# Minibinder variants against a Vibrio AraC family transcriptional regulator

Target sequence: MTWHANFTDQVFTALMPYVREHNLTLDNAAKLLKMSPRTLQRRLNEERTNFRHIKDNLLFTVAVEMMGEELSLTHIASQLGFSDISHFSRSFKRISGLTPKLYQRTVLSLNPSQR

Starting binder: MSLEAEVKKKLRKEYEKVGGSSPLSAFEVAKKVIKLIIKEYLKKNKEKFEEALKIVILFYLLAIKYTRRGFSPEEILKKAEEEVKEEMEKLEKQ

Co-folded model of the target and the binder:
């Protein structure tokens, strides 16, 4: 069963599987959702958000999941489409408020998959 | 009030503001609460900050898990709060 309250939720849920496979642009996301980029942006704006906000949340979420897989931060940055680790770190800190290194250390200390 | 209770209260308060309308809710809540605990703890008590951060990140990982299973935001909050308690107790005993 899948919970969907609004269009923004549907977009987030639909794009999450593709974050590691694609450099998510508005154009690529719109193609995956079978609508024009203009329509995608407009419908998100009607819900008082935008594609950049969705992308930031998707990248953050997938990055954190990959940290739990014990992948190096360089590998994570590359898989998420960053040109280098410095760009990834700045973007991650802007989105989350913390460095990826501190975040990864914390994730690995918790080991929630072994409950 | 314990630190775990303080952090859970922040998570619950922010989660309720989103109204349970979005699978994004847990992701937005975690980001918001991290910014709050940075403001409140990081420079004043680094150990308390690090403990609070563990609680928030654990909540977030559990919320991702239940979001992928298709649970509603209300169900996610309830299950994540219960499992955060269980996991923190296990970590303290190891």
């Amino acid at each position: 069963m899948t919970w969907h309250a609004n269009f923004t939720d549907q977009v987030f849920t639909a794009l999450m599987p593709y974050v590691r496979e694609h450099n998510l642009t508005l154009d690529n996301a719109a193609k995956l959702l079978k609508m024009s980029p203009r329509t995608l942006q407009r419908r998100l704006n009607e819900e008082r958000t935008n594609f950049r906000h969705i992308k930031d949340n998707l990248l953050f979420t997938v990055a954190v999941e990959m940290m739990g897989e014990e992948l190096s931060l360089t590998h994570i940055a590359s898989q998420l489409g960053f040109s280098d680790i410095s760009h990834f770190s700045r973007s991650f800190k802007r989105i989350s408020g913390l460095t990826p290194k501190l975040y990864q250390r914390t994730v690995l200390s918790l080991n929630p998959s072994q409950r | 009030m314990s630190l775990e209770a303080e952090v859970k209260k922040k998570l619950r308060k922010e989660y309720e503001k989103v109204g349970g309308s979005s699978p994004l809710s847990a992701f937005e809540v975690a980001k918001k609460v991290i910014k709050l605990i940075i403001k409140e703890y990081l420079k004043k008590n680094k150990e308390k900050f690090e403990e609070a951060l563990k609680i928030v990140i654990l909540f977030y990982l559990l919320a991702i898990k239940y979001t992928r299973r298709g649970f509603s935001p209300e169900e996610i909050l309830k299950k994540a709060e219960e499992e955060v308690k269980e996991e923190m107790e296990k970590l303290e005993k190891q």

None of these binders was made or assayed, so all structures and effects on binding are computed predictions.

## 1. S22R + I64G

In the starting binder, the first baseline, loop residue S22 hydrogen-bonded to target D9, and I64 in helix 3 rested against target T61. With both edits, predicted affinity was lower. R22 formed a salt bridge with target D9, but G64 made no lasting contact. Glycine removes a packing side chain and tends to destabilize helices, which may have outweighed the new charge pair.

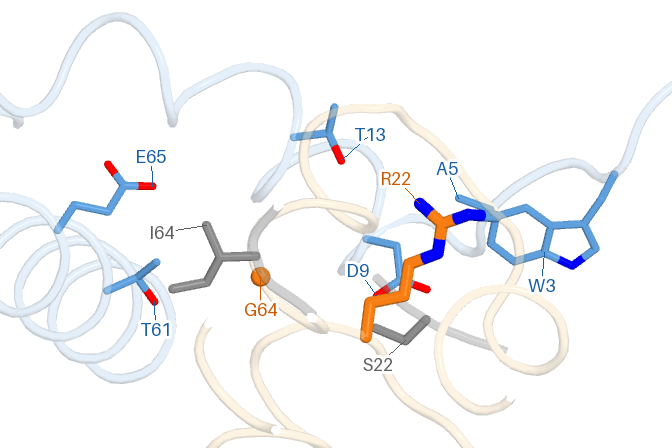
S22R + I64G near target D9 and T61, with old side chains in gray, new ones in orange and target residues in blue. Dashes in these pictures mark polar contacts in a single prediction; the description keeps to bonds found in a majority of the models.

## 2. K31A + I57Q

Binder K31 in helix 2 only grazed target I95, while I57 in helix 3 sat against target Y103, T106 and L110. The pair brought a large predicted loss, and the binder could not be placed reliably. A polar amide may be a poor substitute for isoleucine on this largely hydrophobic patch, although K31A could have contributed.

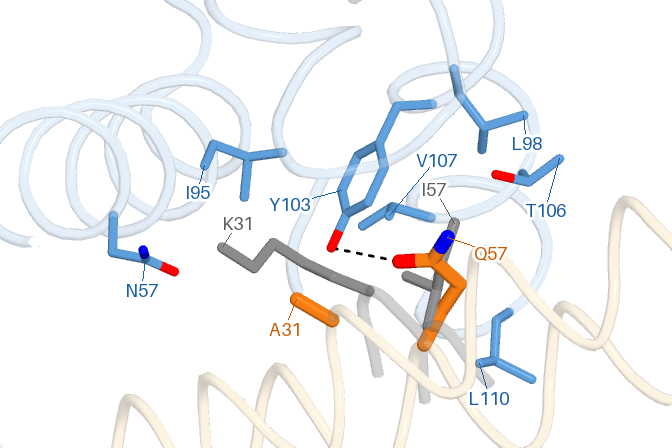
K31A + I57Q, with target I95, Y103, T106 and L110.

## 3. E28T + L53D

Binder E28 in helix 2 hydrogen-bonded to target H53, and L53 in helix 3 lay against target L98 and L102. These edits were expected to hurt badly. T28 lost the hydrogen bond, and D53 only brushed target L98 and T106. Putting a carboxylate beside leucines was probably costly, since they cannot replace the water it must shed.

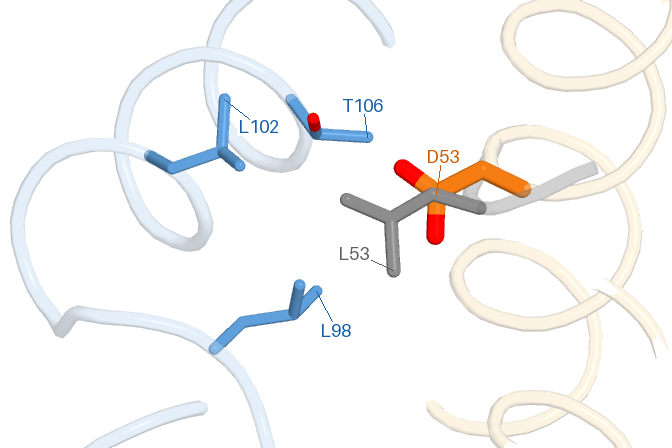
L53D, with target L98, L102 and T106.

## 4. S21Y + G70W

Both edits fell in binder loops near the target's N-terminus, where S21 skimmed W3, A5 and D9, and G70 skimmed M1, T2 and W3. The predicted effect was strongly negative, and no dependable binding mode emerged. The rings may have crowded the target or distorted loops that relied on small residues.

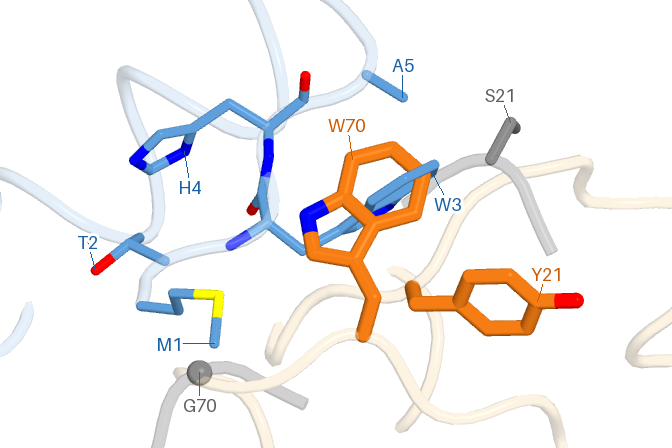
S21Y + G70W laid onto the earlier design's pose, with target M1 through A5.

## 5. L24V + E50W

Binder L24 in helix 2 contacted target F12 and N57, whereas E50 in helix 3 had no regular partner. Predicted affinity came out lower. V24 kept target F12 but no longer reached N57, and binder S72 lost target W3. W50 picked up target L102 and R105, apparently too little to compensate.

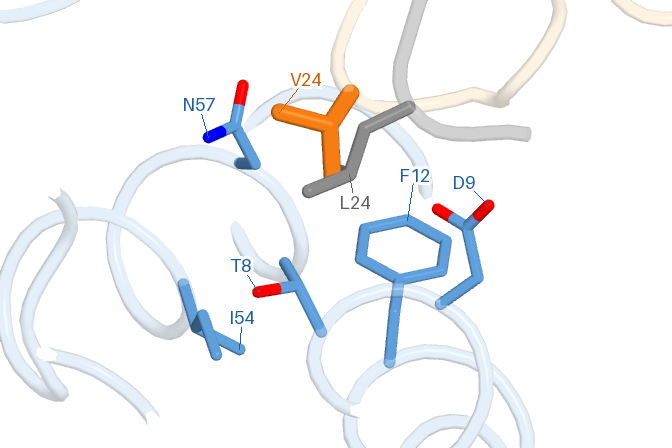
L24V, with target D9, F12 and N57.

## 6. I57W + G70Y

Binder I57 occupied the patch formed by target Y103, T106 and L110, and loop residue G70 lightly touched the target's N-terminus. Changing both gave a large predicted loss, with no trustworthy placement of the binder. Excess bulk at either site could explain it, and both aromatic replacements of G70 had now appeared in unfavorable variants.

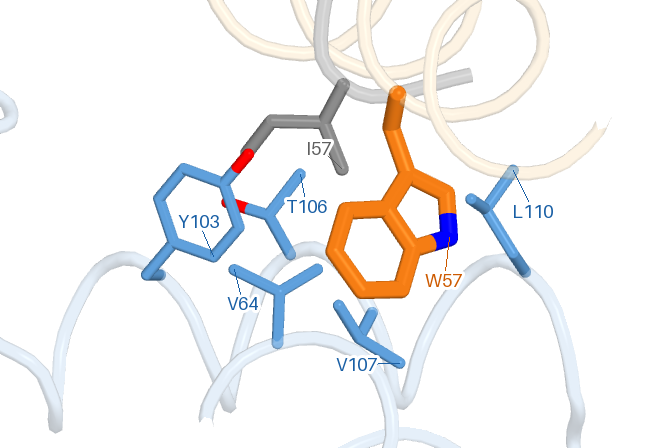
I57W, with target V64, Y103, T106 and L110.

## 7. I57W + K90W

The same edit at binder I57, against target Y103, T106 and L110, was combined with one at K90 in helix 4, which grazed target Q114. Predicted affinity was much lower. W57 spread over target F60, V64, Y103, T106 and V107, and W90 met target N111, but binder positions 54 and 57 both lost target L110. The indole may have held helix 3 out of its preferred position despite touching more of the target.

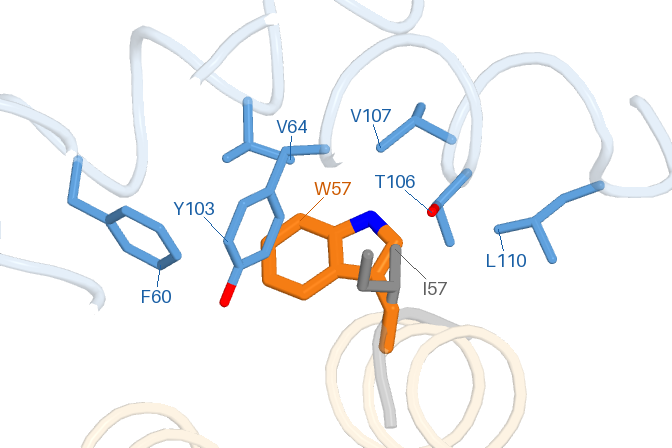
I57W, with target F60, V64, Y103, T106, V107 and L110.

## 8. I64V + E83L

Binder I64 leaned on target T61, and E83 in helix 4 made no sustained target contact. This variant was expected to hurt binding. V64 only brushed target E65, L83 found no partner, and binder K54 and I57 came away from target L110. Together with the I64G variant, this suggested that position 64 needs isoleucine's reach.

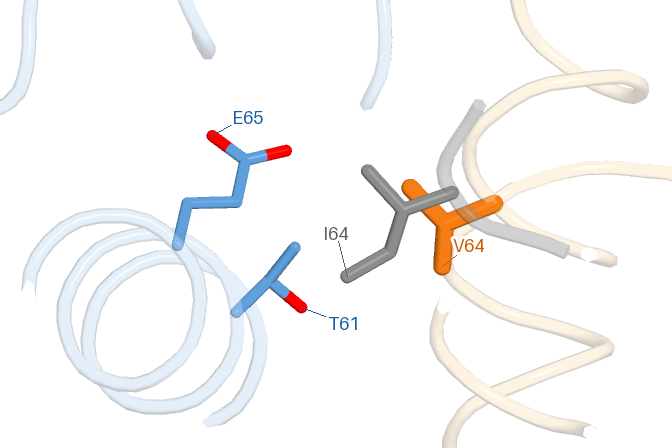
I64V, with target T61 and E65.

## 9. K35R + L53I

Binder K35 in helix 2 had no stable partner, and L53 contacted target L98 and L102. The result was a predicted gain, and the variant became the baseline. R35 hydrogen-bonded to the backbone of target R94, while I53 kept target L98 and gave up L102. Arginine's guanidinium is a good donor to backbone carbonyls, so the new bond plausibly helped while position 53 stayed hydrophobic. Neither edit was tried alone.

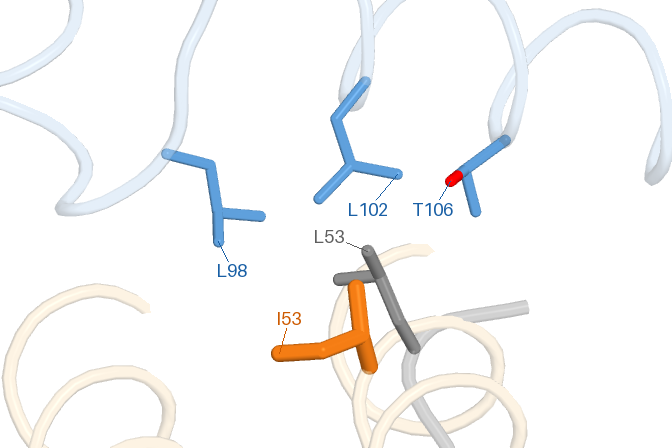
L53I, with target L98, L102 and T106.

## 10. K54L + L58A

In helix 3, binder K54 lay along target T106 and L110, and L58 also contacted L110. The predicted effect was negative and large, and the binder's position became uncertain. Alanine probably left target L110 poorly covered, and branched leucine may not have reproduced the fit of lysine's long, flexible chain.

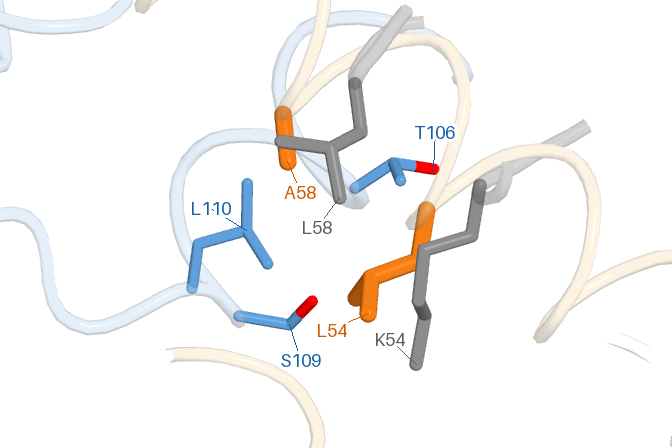
K54L + L58A, with target T106, S109 and L110.

## 11. P23R + Y60D

Binder P23, at the start of helix 2, touched target F12. Binder Y60 in helix 3 rested on target F60 and hydrogen-bonded to target T61. Predicted affinity was higher, and both edits entered the baseline.

The binder shifted on the target. R23 lay against target W3 and D9, with a backbone hydrogen bond to D9 and another hydrogen bond to T13. D60 contacted target F60 and hydrogen-bonded to target Y103. Binder L24 and K31 gained hydrogen bonds to target D9 and N57, respectively, while some hydrophobic contacts lapsed, including binder I34 with target L98. Unlike proline, arginine has a backbone NH and a long polar side chain, which likely suited this site, though the gain belonged to the pair.

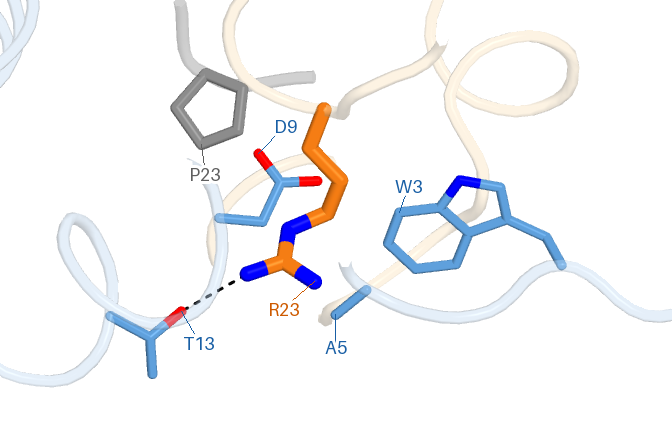
P23R with the old binder laid onto the new pose, showing target W3, D9 and T13.

## 12. L61N + R68M

In helix 3, binder L61 contacted target R115, and R68 lay against target M16 while forming a salt bridge with target E65. The pair produced a predicted loss. M68 kept target M16 but could not pair with E65, N61 only skimmed target V64, and binder R23 lost its bond to target T13. The missing charge was a likely cause, along with poorer packing at position 61.

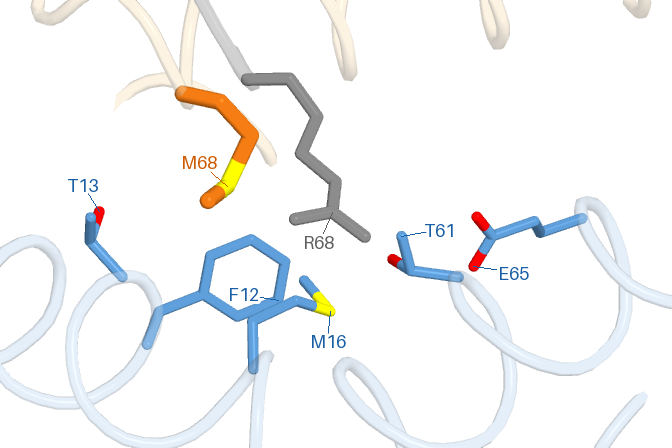
R68M, with target T13, M16 and E65.

## 13. E50R + D60F

Binder E50 had no steady partner, while D60 contacted target F60 and hydrogen-bonded to target Y103. Predicted affinity was essentially unchanged, and the baseline was kept. R50 remained unengaged. The new phenylalanine settled against target F60 and V64, and binder I34 regained target L98. Hydrophobic packing apparently offset the lost hydrogen bonds, suggesting that aspartate was not essential at position 60.

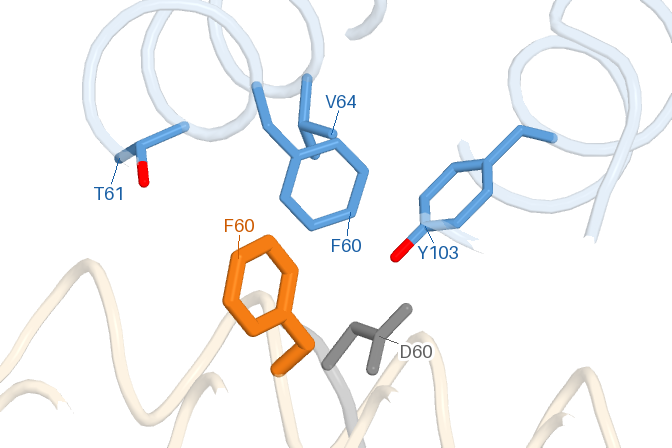
D60F, with target F60, V64 and Y103.

## 14. I53E + R68I

Binder I53 sat against target L98 and L102 in this baseline, and R68 engaged target M16 and E65. The predicted effect was negative. E53 hardly reached either leucine, binder F49 lost target L102, and I68 touched target T61 in place of arginine's partners. Both edits echoed earlier unfavorable variants, one by placing an acid beside leucines and the other by removing the salt bridge.

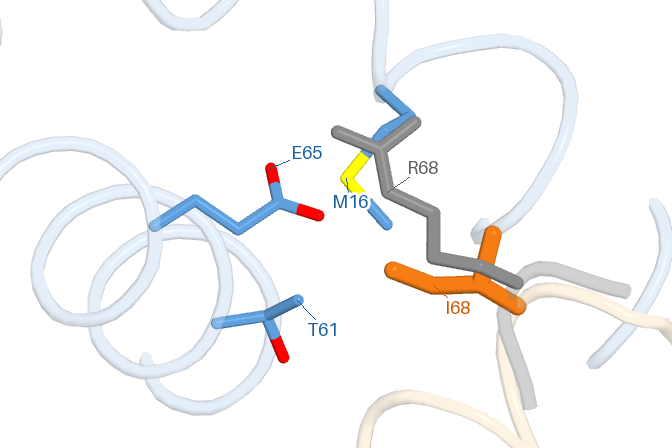
R68I, with target M16, T61 and E65.

## 15. K31Y + I57Y

Binder K31 hydrogen-bonded to target N57 and touched target F60, while I57 contacted target L98, Y103 and T106. The tyrosines were expected to hurt. Y31 kept target F60 and hydrogen-bonded to target T61, and Y57 traded target L98 for V107 and L110. The whole binder moved, pulling its R23 off target W3 and D9 and toward the like charge of target R48. Accommodating the rings seemed to come at the expense of that distant anchor.

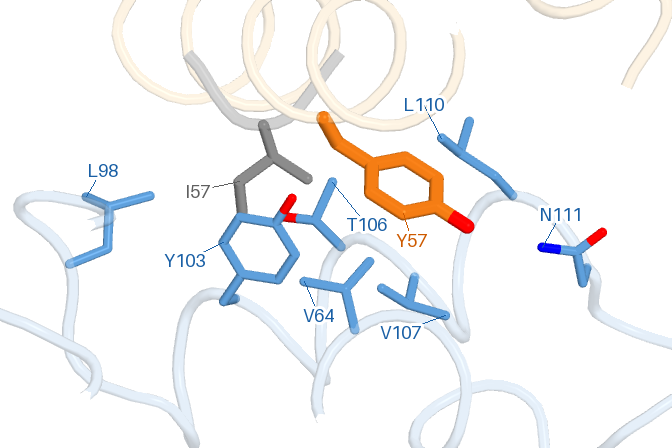
I57Y, with target L98, Y103, T106, V107 and L110.

## 16. L58I + L61Y

Binder L58 and L61 touched the target's C-terminal tail at Q114 and R115, respectively. There was no appreciable predicted gain or loss, so the baseline stayed. I58 added target L110, and Y61 added target V64 and V107, with a hydrogen bond to the V64 backbone. This edge appeared to tolerate a ring, but the contacts did not explain why the extra packing brought no benefit.

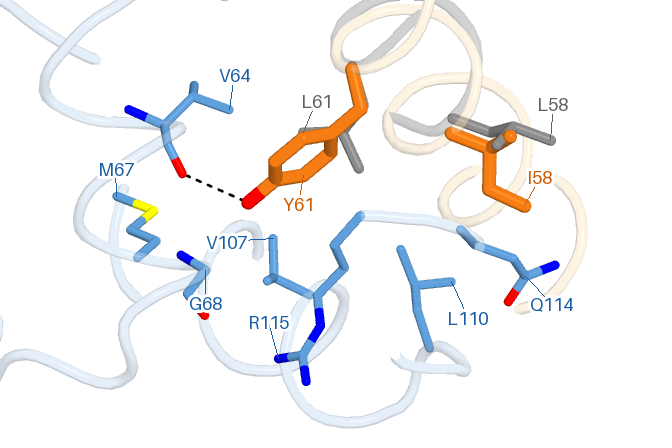
L58I + L61Y, with target V64, V107, L110, Q114 and R115.

## 17. K8L + I34T

Neither binder K8 in helix 1 nor I34 in helix 2 had a persistent target contact in this baseline. The edits were expected to help, and the variant became the new baseline. T34 fitted against target G97 and L98, while L8 stayed out of the interface. Binder K31, L58 and L61 gained target I95, L110 and V107, respectively, although binder L24 and E28 lost hydrogen bonds. The smaller threonine may have let helix 2 settle against the target's loop, but an indirect effect of L8 could not be excluded.

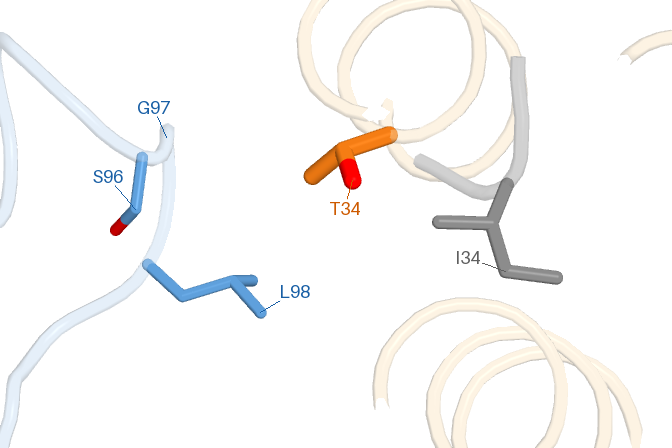
I34T with the old binder laid onto the new pose, showing target S96, G97 and L98.

## 18. I38S + I64H

Binder I38 in helix 2 grazed target G97 and L98, and I64 nestled against target T61, V64 and E65. Predicted affinity was far lower. S38 stayed marginal. H64 touched target F60 and hydrogen-bonded to target T61, but binder D60 lost its packing with target F60 and Y103, and binder L24 lost target N57. The polar ring may have disturbed its neighbors, and serine may have weakened the binder's own packing.

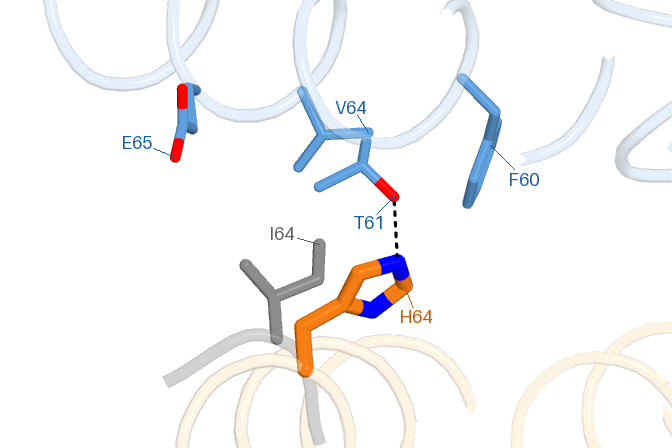
I64H, with target F60, T61, V64 and E65.

## 19. I57K + L61I

Binder I57 contacted target L98, Y103 and T106, and L61 contacted target V107. A large predicted loss followed, and the complex could not be modelled with confidence. Burying a lysine charge in this patch was the likelier problem, given that every variant replacing I57 fared poorly, though L61I was not assessed separately.

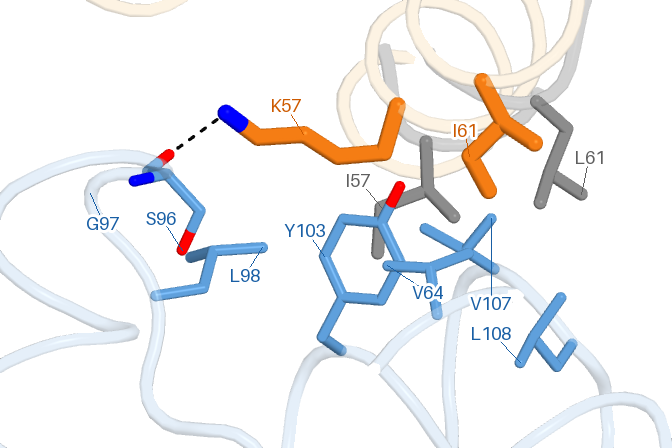
I57K + L61I, with target V64, L98, Y103 and V107.

## Final design

The best design was variant 17, which carried K8L + P23R + I34T + K35R + L53I + Y60D. Its predicted affinity was much higher than that of the starting binder, and its interface was modelled with confidence.

Final sequence: MSLEAEVLKKLRKEYEKVGGSSRLSAFEVAKKVTRLIIKEYLKKNKEKFEEAIKIVILFDLLAIKYTRRGFSPEEILKKAEEEVKEEMEKLEKQ

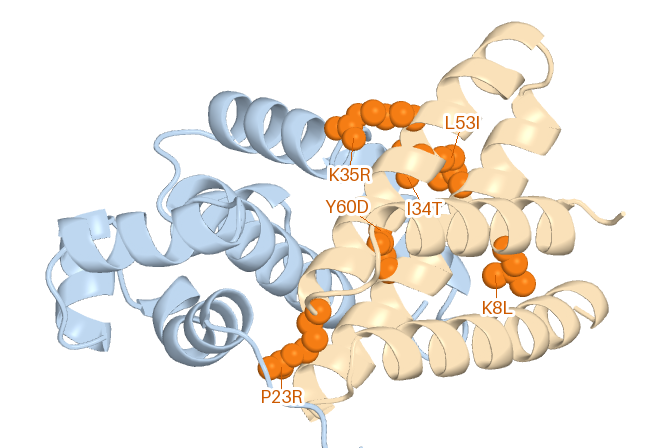
The whole final complex, with the target in pale blue, the binder in pale orange and side chains that differ from the start as orange spheres.

## What the predictions favor

Because edits came in pairs, preferences at single positions are inferences. Along binder helix 3, the predictions favored medium-sized aliphatic side chains: I53 on target L98, I57 on target L98, Y103 and T106, and I64 on target T61, V64 and E65. Binder K54 and L58 covered target L110. Position 60 accepted either aspartate bonding to target Y103 or phenylalanine lying against target F60 and V64.

Around these, arginines with specific partners were favored: binder R23 at target W3, D9 and T13, R35 at the backbone of target R94, and R68 paired with target E65. On helix 2, the favored designs also had leucine at position 24 reaching target F12 and N57, lysine at 31 bonding to target N57, and a compact threonine at 34 beside target G97 and L98.

The predictions argued against acids at binder position 53, polar or aromatic residues at 57, smaller or polar residues at 64, loss of the positive charge at 68, and rings in place of G70. Added contacts were not favored when they displaced existing ones elsewhere in the interface.